The target is a DUF302 domain-containing protein from Actinomycetota.

Target sequence: MEFTIAADLPIPYDEAVTRTRAGLADAGFGVLTEIDIKATLKKKLDVDVAPKIILGACQPSFAHAALQADPRIAVIMPCNVVVSANGEAGSRIEILDPGTMEKFTGAAELGPIAADARARLTDMLDSLVTGAGA

Starting binder sequence: MSRVERAARRAFRVLRRYFSRRAARSLLRRLVRFFREYRAGEISYEAYAKSVEVAIYFAFLDAAGGRASEEEKERFKRIARRLARRYLRLVRGA

Co-folded model of the target and the binder:
């Protein structure tokens, strides 16, 4: 079962992270948490892996409305945005599909809230793909 | 110009009465995406129509910088409901 929305970019990891942060801001999402997986695994296990970062993205108005509809949604917030290296010249962005909020809770009121969030994030990904063609 | 393109231009002009060019374009792109989901059978018409209304409401909240009073939020909800009905009528004709 697919639970993410995703895009592949023909740009290096560091640039993809930078553009993703800017795109999230333009879509109205703030980054509340970060986990640098490569750095963490090197530190904890002395294992070398390809660059990967988890960004916890939150749109405050969406979060507030979702929590009012069903407070259990806090278990799957903020919405994780993962940027991974795909070789030296490429990268991949994967985002938790906000539609999971309604699916997991059964709260129909979350449907339209999640739909707007999903549309904003999908538009951001489409824009990053179009812009990366440069 | 196709019927779809004409409907989109009319919808944009309607949204521009309330939103900046950038905000209206961003919002319209999302509303078009909801329509595509509805046409693909991924959501019901009721879910589609509610998504249009909710997205317009959040666009008003964005424009207010996240600092709308409770009175302003209530006004935005009423306007968003009315604007959603107008938008849905335009799209149905395409």
């Amino acid at each position: 079962m697919e639970f993410t929305i995703a895009a592949d970019l023909p740009i290096p990891y560091d640039e993809a992270v930078t553009r993703t942060r800017a795109g999230l801001a333009d879509a109205g999402f703030g980054v509340l948490t970060e986990i640098d997986i490569k750095a963490t695994l090197k530190k904890k296990l002395d294992v070398d892996v390809a660059p990967k970062i988890i960004l916890g993205a939150c749109q405050p108005s969406f979060a507030h409305a979702a929590l009012q509809a069903d407070p259990r949604i806090a278990v799957i917030m903020p919405c994780n945005v993962v940027v991974s290296a795909n070789g030296e010249a490429g990268s991949r962005i994967e985002i938790l599909d906000p539609g999971t909020m309604e699916k997991f809770t059964g709260a129909a009121e979350l449907g339209p809230i999640a739909a707007d969030a999903r549309a904003r994030l999908t538009d951001m990904l489409d824009s990053l793909v179009t812009g990366a063609g440069a | 110009m196709s019927r779809v393109e004409r409907a989109a231009r009319r919808a944009f002009r309607v949204l521009r009465r309330y939103f900046s060019r950038r905000a209206a374009r961003s919002l319209l792109r999302r509303l078009v995406r909801f329509f595509r989901e509805y046409r693909a059978g991924e959501i019901s018409y009721e879910a589609y129509a509610k998504s249009v209304e909710v997205a317009i409401y959040f666009a008003f909240l964005d424009a207010a910088g996240g600092r709308a009073s409770e009175e302003e939020k209530e006004r935005f909800k009423r306007i968003a409901r009315r604007l959603a009905r107008r938008y849905l009528r335009l799209v149905r004709g395409a």

All structures and binding effects described here were predicted by computation, and none was measured.

Our model estimated that R30Q+R33K greatly diminished binding relative to the starting binder, which served as the first template. In the template, Arg30 formed a salt bridge with the target's Asp116 and lay against its Ala119 and Arg120, despite sharing the latter's charge. The binder's Arg33 paired with the target's Asp123 and Asp126 while resting on Ala119 and Thr122. The variant could not be placed reliably on the target. Glutamine lacks a charge and lysine lacks arginine's broad guanidinium group, so either mutation could have been responsible.

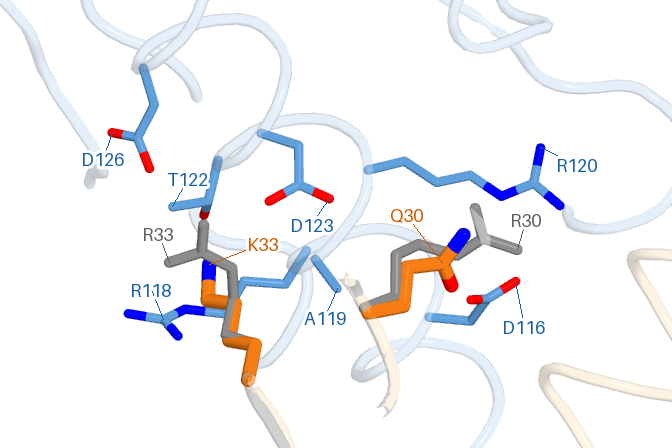
R30Q+R33K laid onto the template's pose near the target's Asp116, Asp123 and Asp126, with old side chains in gray, new ones in orange and target residues in blue. Throughout, dashed lines are the polar contacts of just the one model drawn; the description keeps to bonds found in a majority of the models.

In the L61A variant, predicted recognition of the target was intact. The binder's Leu61 only grazed the target's Ser61, and alanine did the same, suggesting that the extra carbons of leucine contributed little. The template was kept.

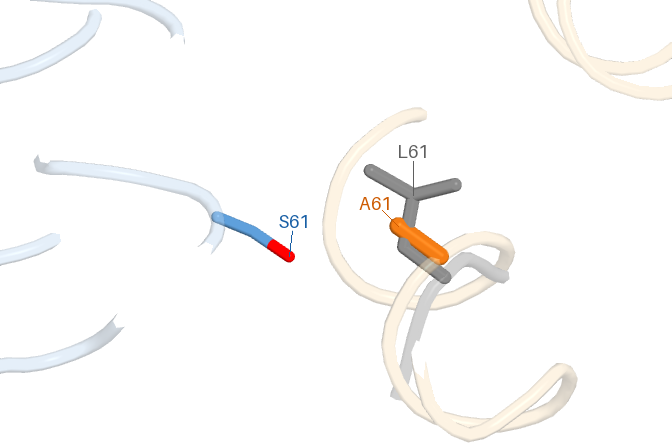
L61A beside the target's Ser61.

Per the model, R33M+A55L probably impaired recognition of the target severely. No dependable pose emerged. Methionine kept a long side chain at binder position 33 but had no charge to offer the target's Asp123 and Asp126. The binder's Ala55 had sat against the target's Asp116, where leucine may have been too bulky. The effects could not be separated.

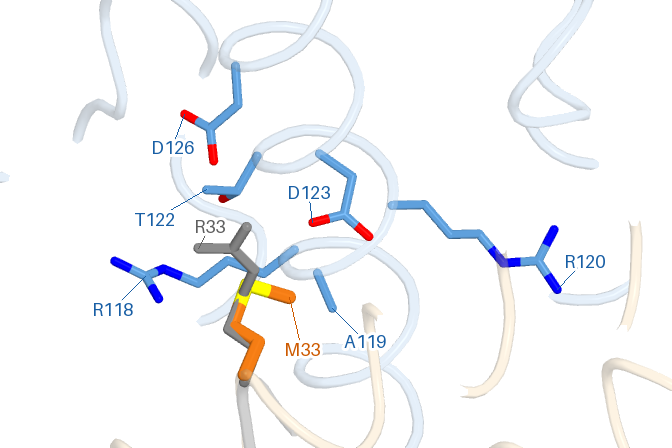
R33M laid onto the template's pose near the target's Ala119, Thr122, Asp123 and Asp126.

Given R3P+R22K, the binder was expected to bind the target better, and this variant became the template. Binder position 3, in the first helix, made no lasting target contact as arginine or proline. In the second helix, Arg22 had brushed the target's Asp26, whereas Lys22 made no consistent contact. These contacts did not explain the gain.

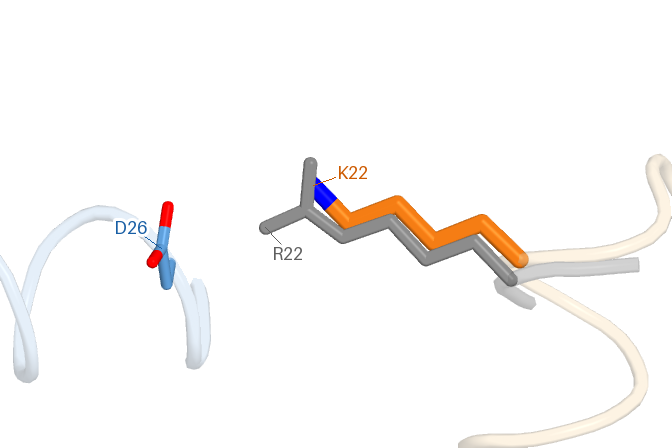
R22K near the target's Asp26.

The F34L+F58I variant's predicted affinity for the target decreased sharply. The binder's Phe34 had covered the target's Ala115 and Ala119, while Phe58, in the third helix, nestled among the target's Ser61, Phe62, Ala65 and Ile113. With both rings replaced, the model found no convincing pose. Leucine and isoleucine are hydrophobic too, so size and flat aromatic shape may have mattered at one or both sites.

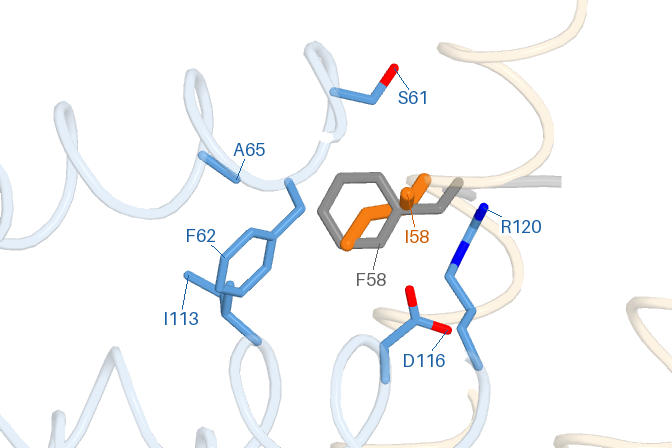
F58I with the target's Ser61, Phe62, Ala65 and Ile113.

With R30W+K73T, the modelled hold of the binder on the target loosened drastically, leaving its placement uncertain. Tryptophan could not reproduce the salt bridge from the binder's Arg30 to the target's Asp116. Lys73, in the binder's fourth helix, had only skimmed the target's His64. Position 30 was therefore the likelier cause, although neither mutation was tested alone.

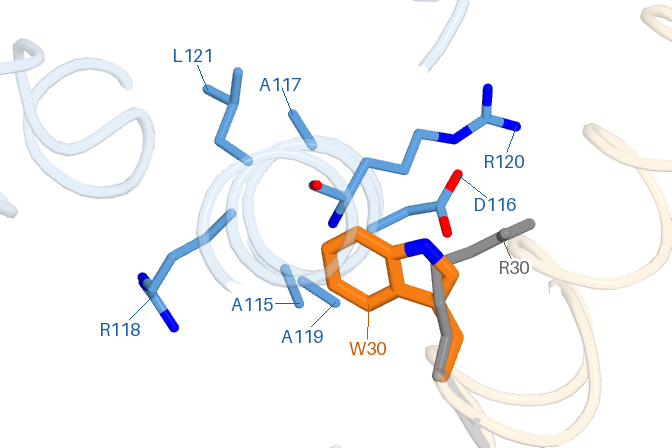
R30W laid onto the template's pose near the target's Asp116, Ala119 and Arg120.

Our model estimated that L61F diminished binding by a large margin. The binder's new phenylalanine pressed on the target's Ser61, which leucine had hardly reached, while the binder's Arg29 lost its contact with the target's Asp123. The ring may have shifted how the binder sat, though that was only an inference. Closer contact at one site did not guarantee a better interface.

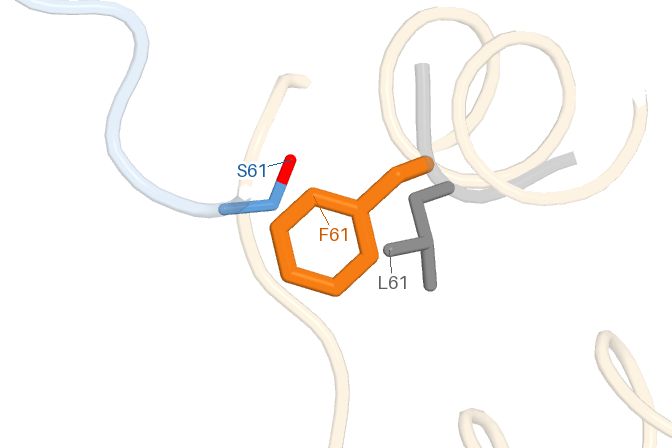
L61F beside the target's Ser61.

In the R29F+F34L variant, predicted recognition of the target was much poorer, and no trustworthy pose was obtained. The binder's Arg29 had rested against the target's Asp123, an acidic neighbor ill suited to phenylalanine. F34L again removed the ring over the target's Ala115 and Ala119. Its presence in two heavily weakened variants cast suspicion on it, but each also carried another mutation.

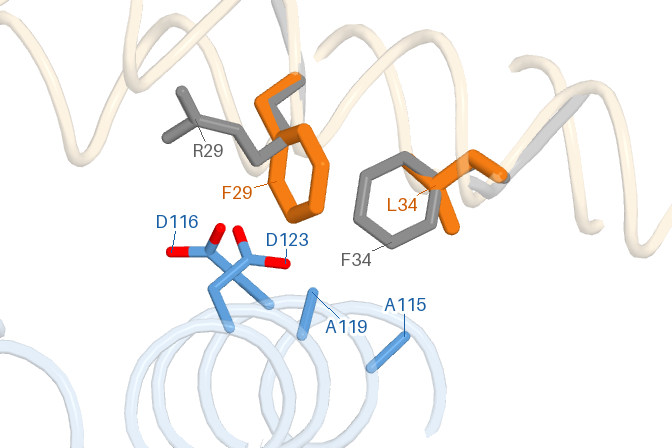
R29F+F34L laid onto the template's pose near the target's Ala115, Asp116, Ala119 and Asp123.

Per the model, E37Q+I79E probably enhanced recognition of the target, and both mutations were carried forward. The binder's Glu37 had formed a salt bridge with the target's Arg118 in the starting design, but in the current template it made only glancing contact, as did Gln37. That charge pair thus appeared dispensable. Binder position 79, in the fourth helix, had no persistent target contact before or after, so the contacts left the improvement unexplained.

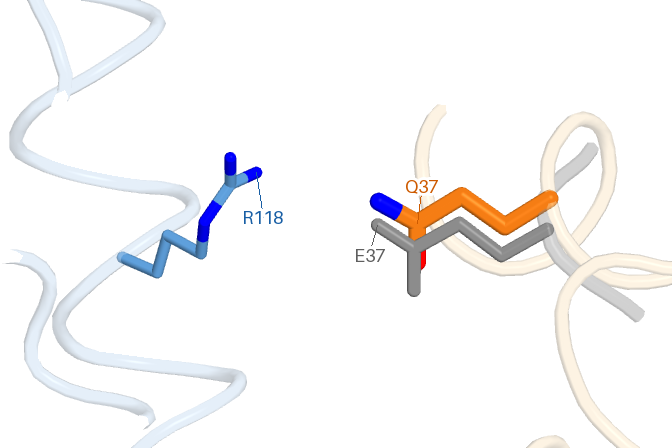
E37Q beside the target's Arg118.

Given K22Y+V54L, the binder was predicted to bind the target far worse. Its Lys22 just reached the target's Asp26 in this template, and tyrosine made no steady contact. The binder's Val54 lay on the target's Pro112; leucine extended to Ile113 as well, and the binder's Phe34 gained contact with the target's Asp116. The added packing did not account for the decline, which could have come from either mutation.

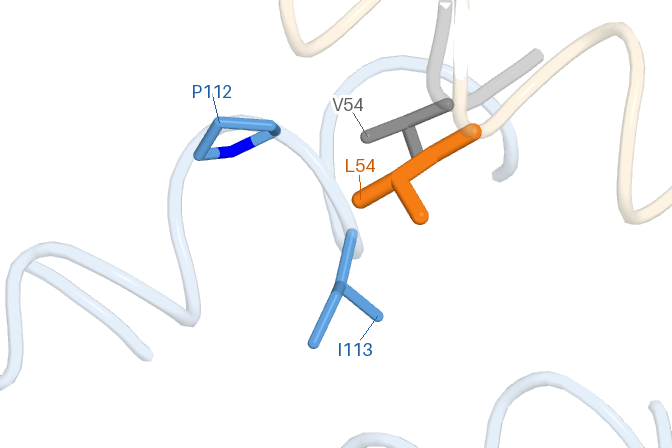
V54L beside the target's Pro112 and Ile113.

The A47R variant's computed affinity for the target increased, making it the new template. Ala47, in the binder's third helix, had made no sustained contact with the target. Arginine reached across to form a salt bridge with the target's Glu102 and also lay against Pro112, while the binder's Val54 gained contact with the target's Ile113. Arginine plausibly suited this spot because its hydrocarbon stem could cover the proline ring while its charged tip met the carboxylate.

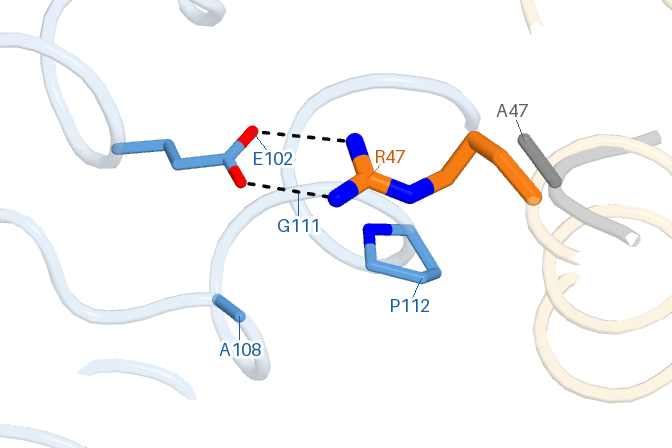
A47R with the target's Glu102, Ala108, Gly111 and Pro112.

With S51H+D62E, the predicted hold of the binder on the target was essentially unchanged. Histidine at binder position 51 settled against the target's Pro112 and Ala115, which serine had only brushed. Glutamate at binder position 62 kept aspartate's salt bridge to the target's Arg120 and restored a hydrogen bond to Gln59 seen in the starting design. However, the binder's Arg47 and Val54 lost contact with the target's Pro112 and Ile113, respectively. Gains and losses may have cancelled, and the template was kept.

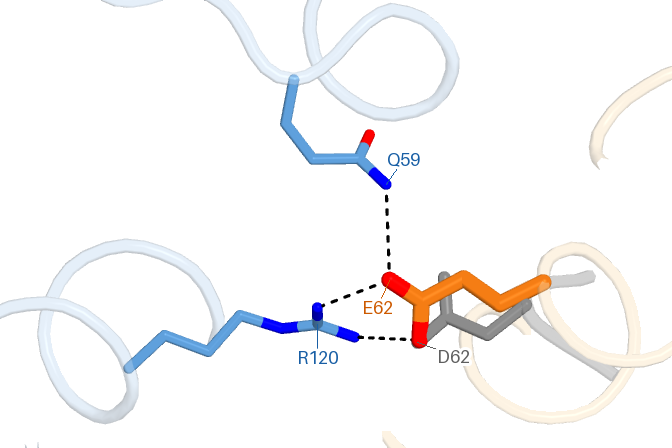
D62E with the target's Gln59 and Arg120.

Our model estimated that R33D+L61Y diminished binding. Aspartate at binder position 33 lost all of arginine's regular contacts, consistent with a short, negative side chain facing the target's Asp123 and Asp126. The binder's Tyr61 leaned on the target's Ser61, and its Phe58 gained contact with the target's Asp116. Either mutation could have contributed. The decline was milder than with L61F on an earlier template, so ring size at position 61 was probably not the whole story.

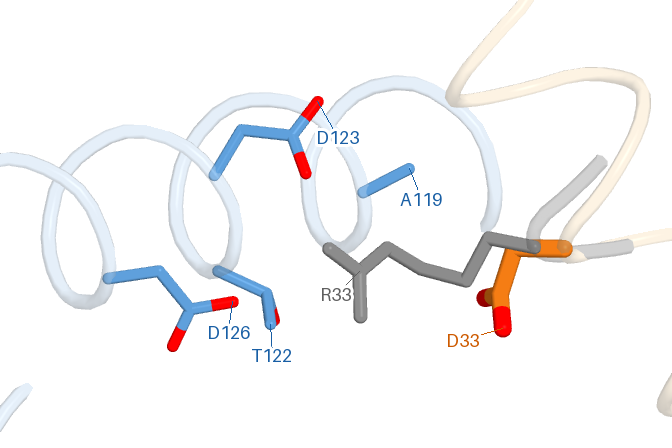
R33D near the target's Ala119, Thr122, Asp123 and Asp126.

In the E71R variant, modelled recognition of the target was intact. Position 71, in the binder's fourth helix, formed no stable target contact with either side chain, which probably explained why even a charge reversal mattered little. The mutation was not retained.

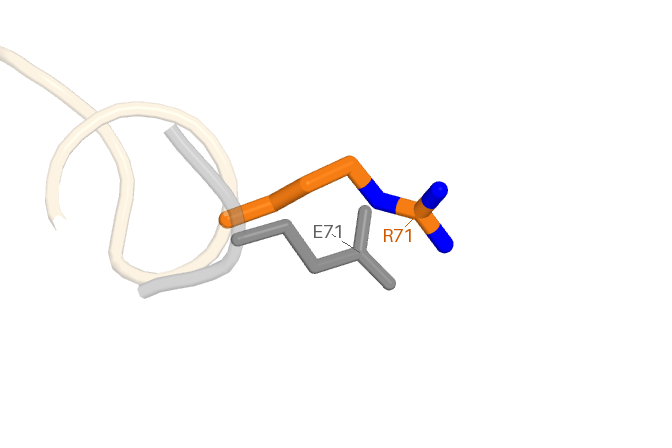
E71R, with no target residue close enough to be drawn.

Per the model, R33H probably impaired recognition of the target. The binder's histidine barely reached the target's Ala119, and its position no longer engaged Thr122, Asp123 or Asp126. The binder's Arg29 formed a salt bridge with the target's Asp123, but this apparently did not compensate. As a lone mutation, R33H showed that Arg33 itself mattered to the prediction, presumably through its reach and positive charge.

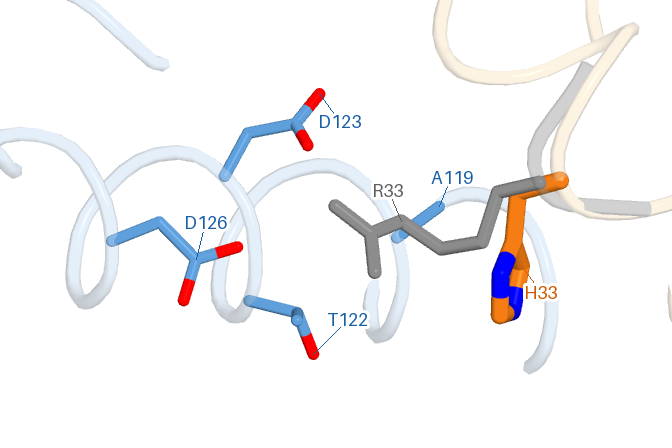
R33H near the target's Ala119, Thr122, Asp123 and Asp126.

Given K50W, the binder was expected to bind the target about as well as before. Its Lys50 had rested on the target's Pro112, and tryptophan spread over Ala108 and Glu109 too. The position accepted a large ring, but the wider footprint brought no clear benefit, and lysine stayed.

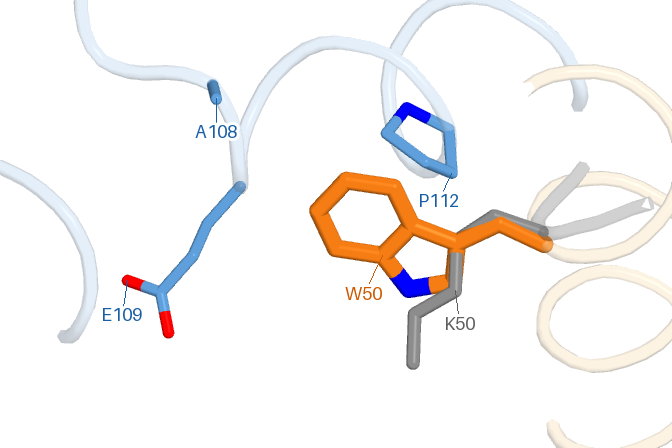
K50W with the target's Ala108, Glu109 and Pro112.

The R33N variant's predicted affinity for the target decreased. Like histidine, asparagine at this binder position kept only a faint contact with the target's Ala119. Although able to form hydrogen bonds, it was uncharged and probably too short to replace arginine's pairing with the target's Asp123 and Asp126.

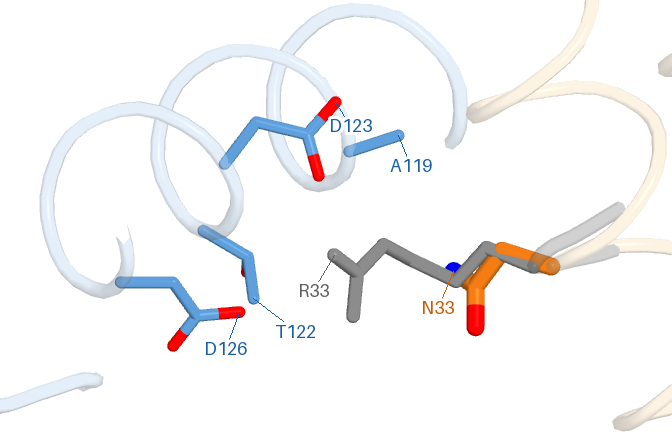
R33N near the target's Ala119, Thr122, Asp123 and Asp126.

With P3R, the computed hold of the binder on the target was about the same. This mutation restored the binder's original residue, and neither side chain engaged the target steadily. Proline thus seemed unnecessary in this template, hinting that R22K may have mattered more in the earlier pair, though it was never tested alone. The template kept Pro3.

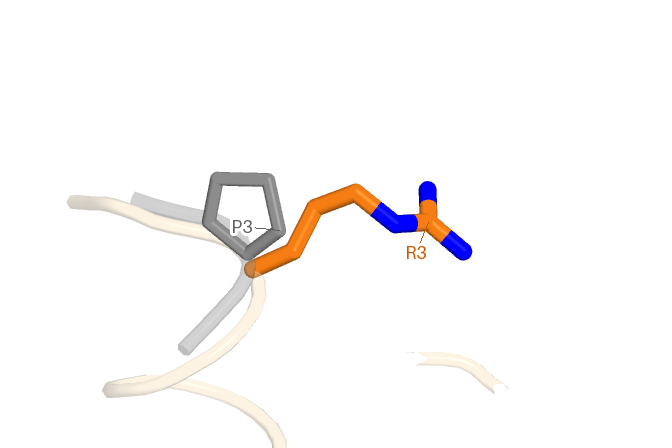
P3R, with no target residue close enough to be drawn.

The best design overall carried R3P+R22K+E37Q+A47R+I79E. It was predicted to bind far better than the starting binder, with a confidently modelled interface.

Final binder sequence: MSPVERAARRAFRVLRRYFSRKAARSLLRRLVRFFRQYRAGEISYERYAKSVEVAIYFAFLDAAGGRASEEEKERFKREARRLARRYLRLVRGA

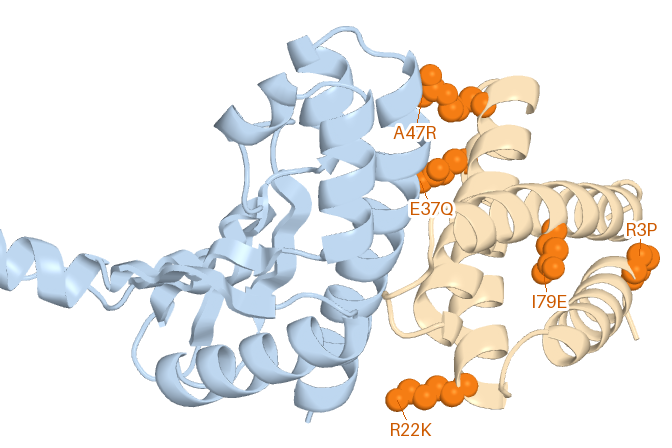
The whole final complex, with the target in pale blue, the binder in pale orange and side chains that differ from the start as orange spheres.

Taken together, the predictions favored a binder whose second and third helices combined hydrophobic packing with long, positive side chains reaching the target's acidic residues. The clearest cases were the binder's Arg33, facing the target's Asp123 and Asp126, and Arg47, meeting the target's Glu102 and Pro112. They also supported keeping the binder's Arg30 for the target's Asp116, Phe34 over Ala115 and Ala119, and Phe58 against Ser61, Phe62, Ala65 and Ile113, although these were only ever mutated in pairs.

Around that core, the favored binder kept Arg29 beside the target's Asp123, compact Val54 on its Pro112 and Ile113, and small Ala55 against its Asp116, again on evidence from paired mutations. Binder position 62 met the target's Arg120 with either acidic side chain, position 50 accepted lysine or tryptophan, and position 61 accepted leucine or alanine. The predictions argued against short, neutral or acidic replacements for Arg33, against phenylalanine at position 61 and, less firmly, against shrinking the binder's interface rings or enlarging positions 54 and 55. Extra contact alone did not reliably improve predicted binding; the one gain traceable to a single mutation came from giving an unused position a side chain with the length and charge to reach a target carboxylate.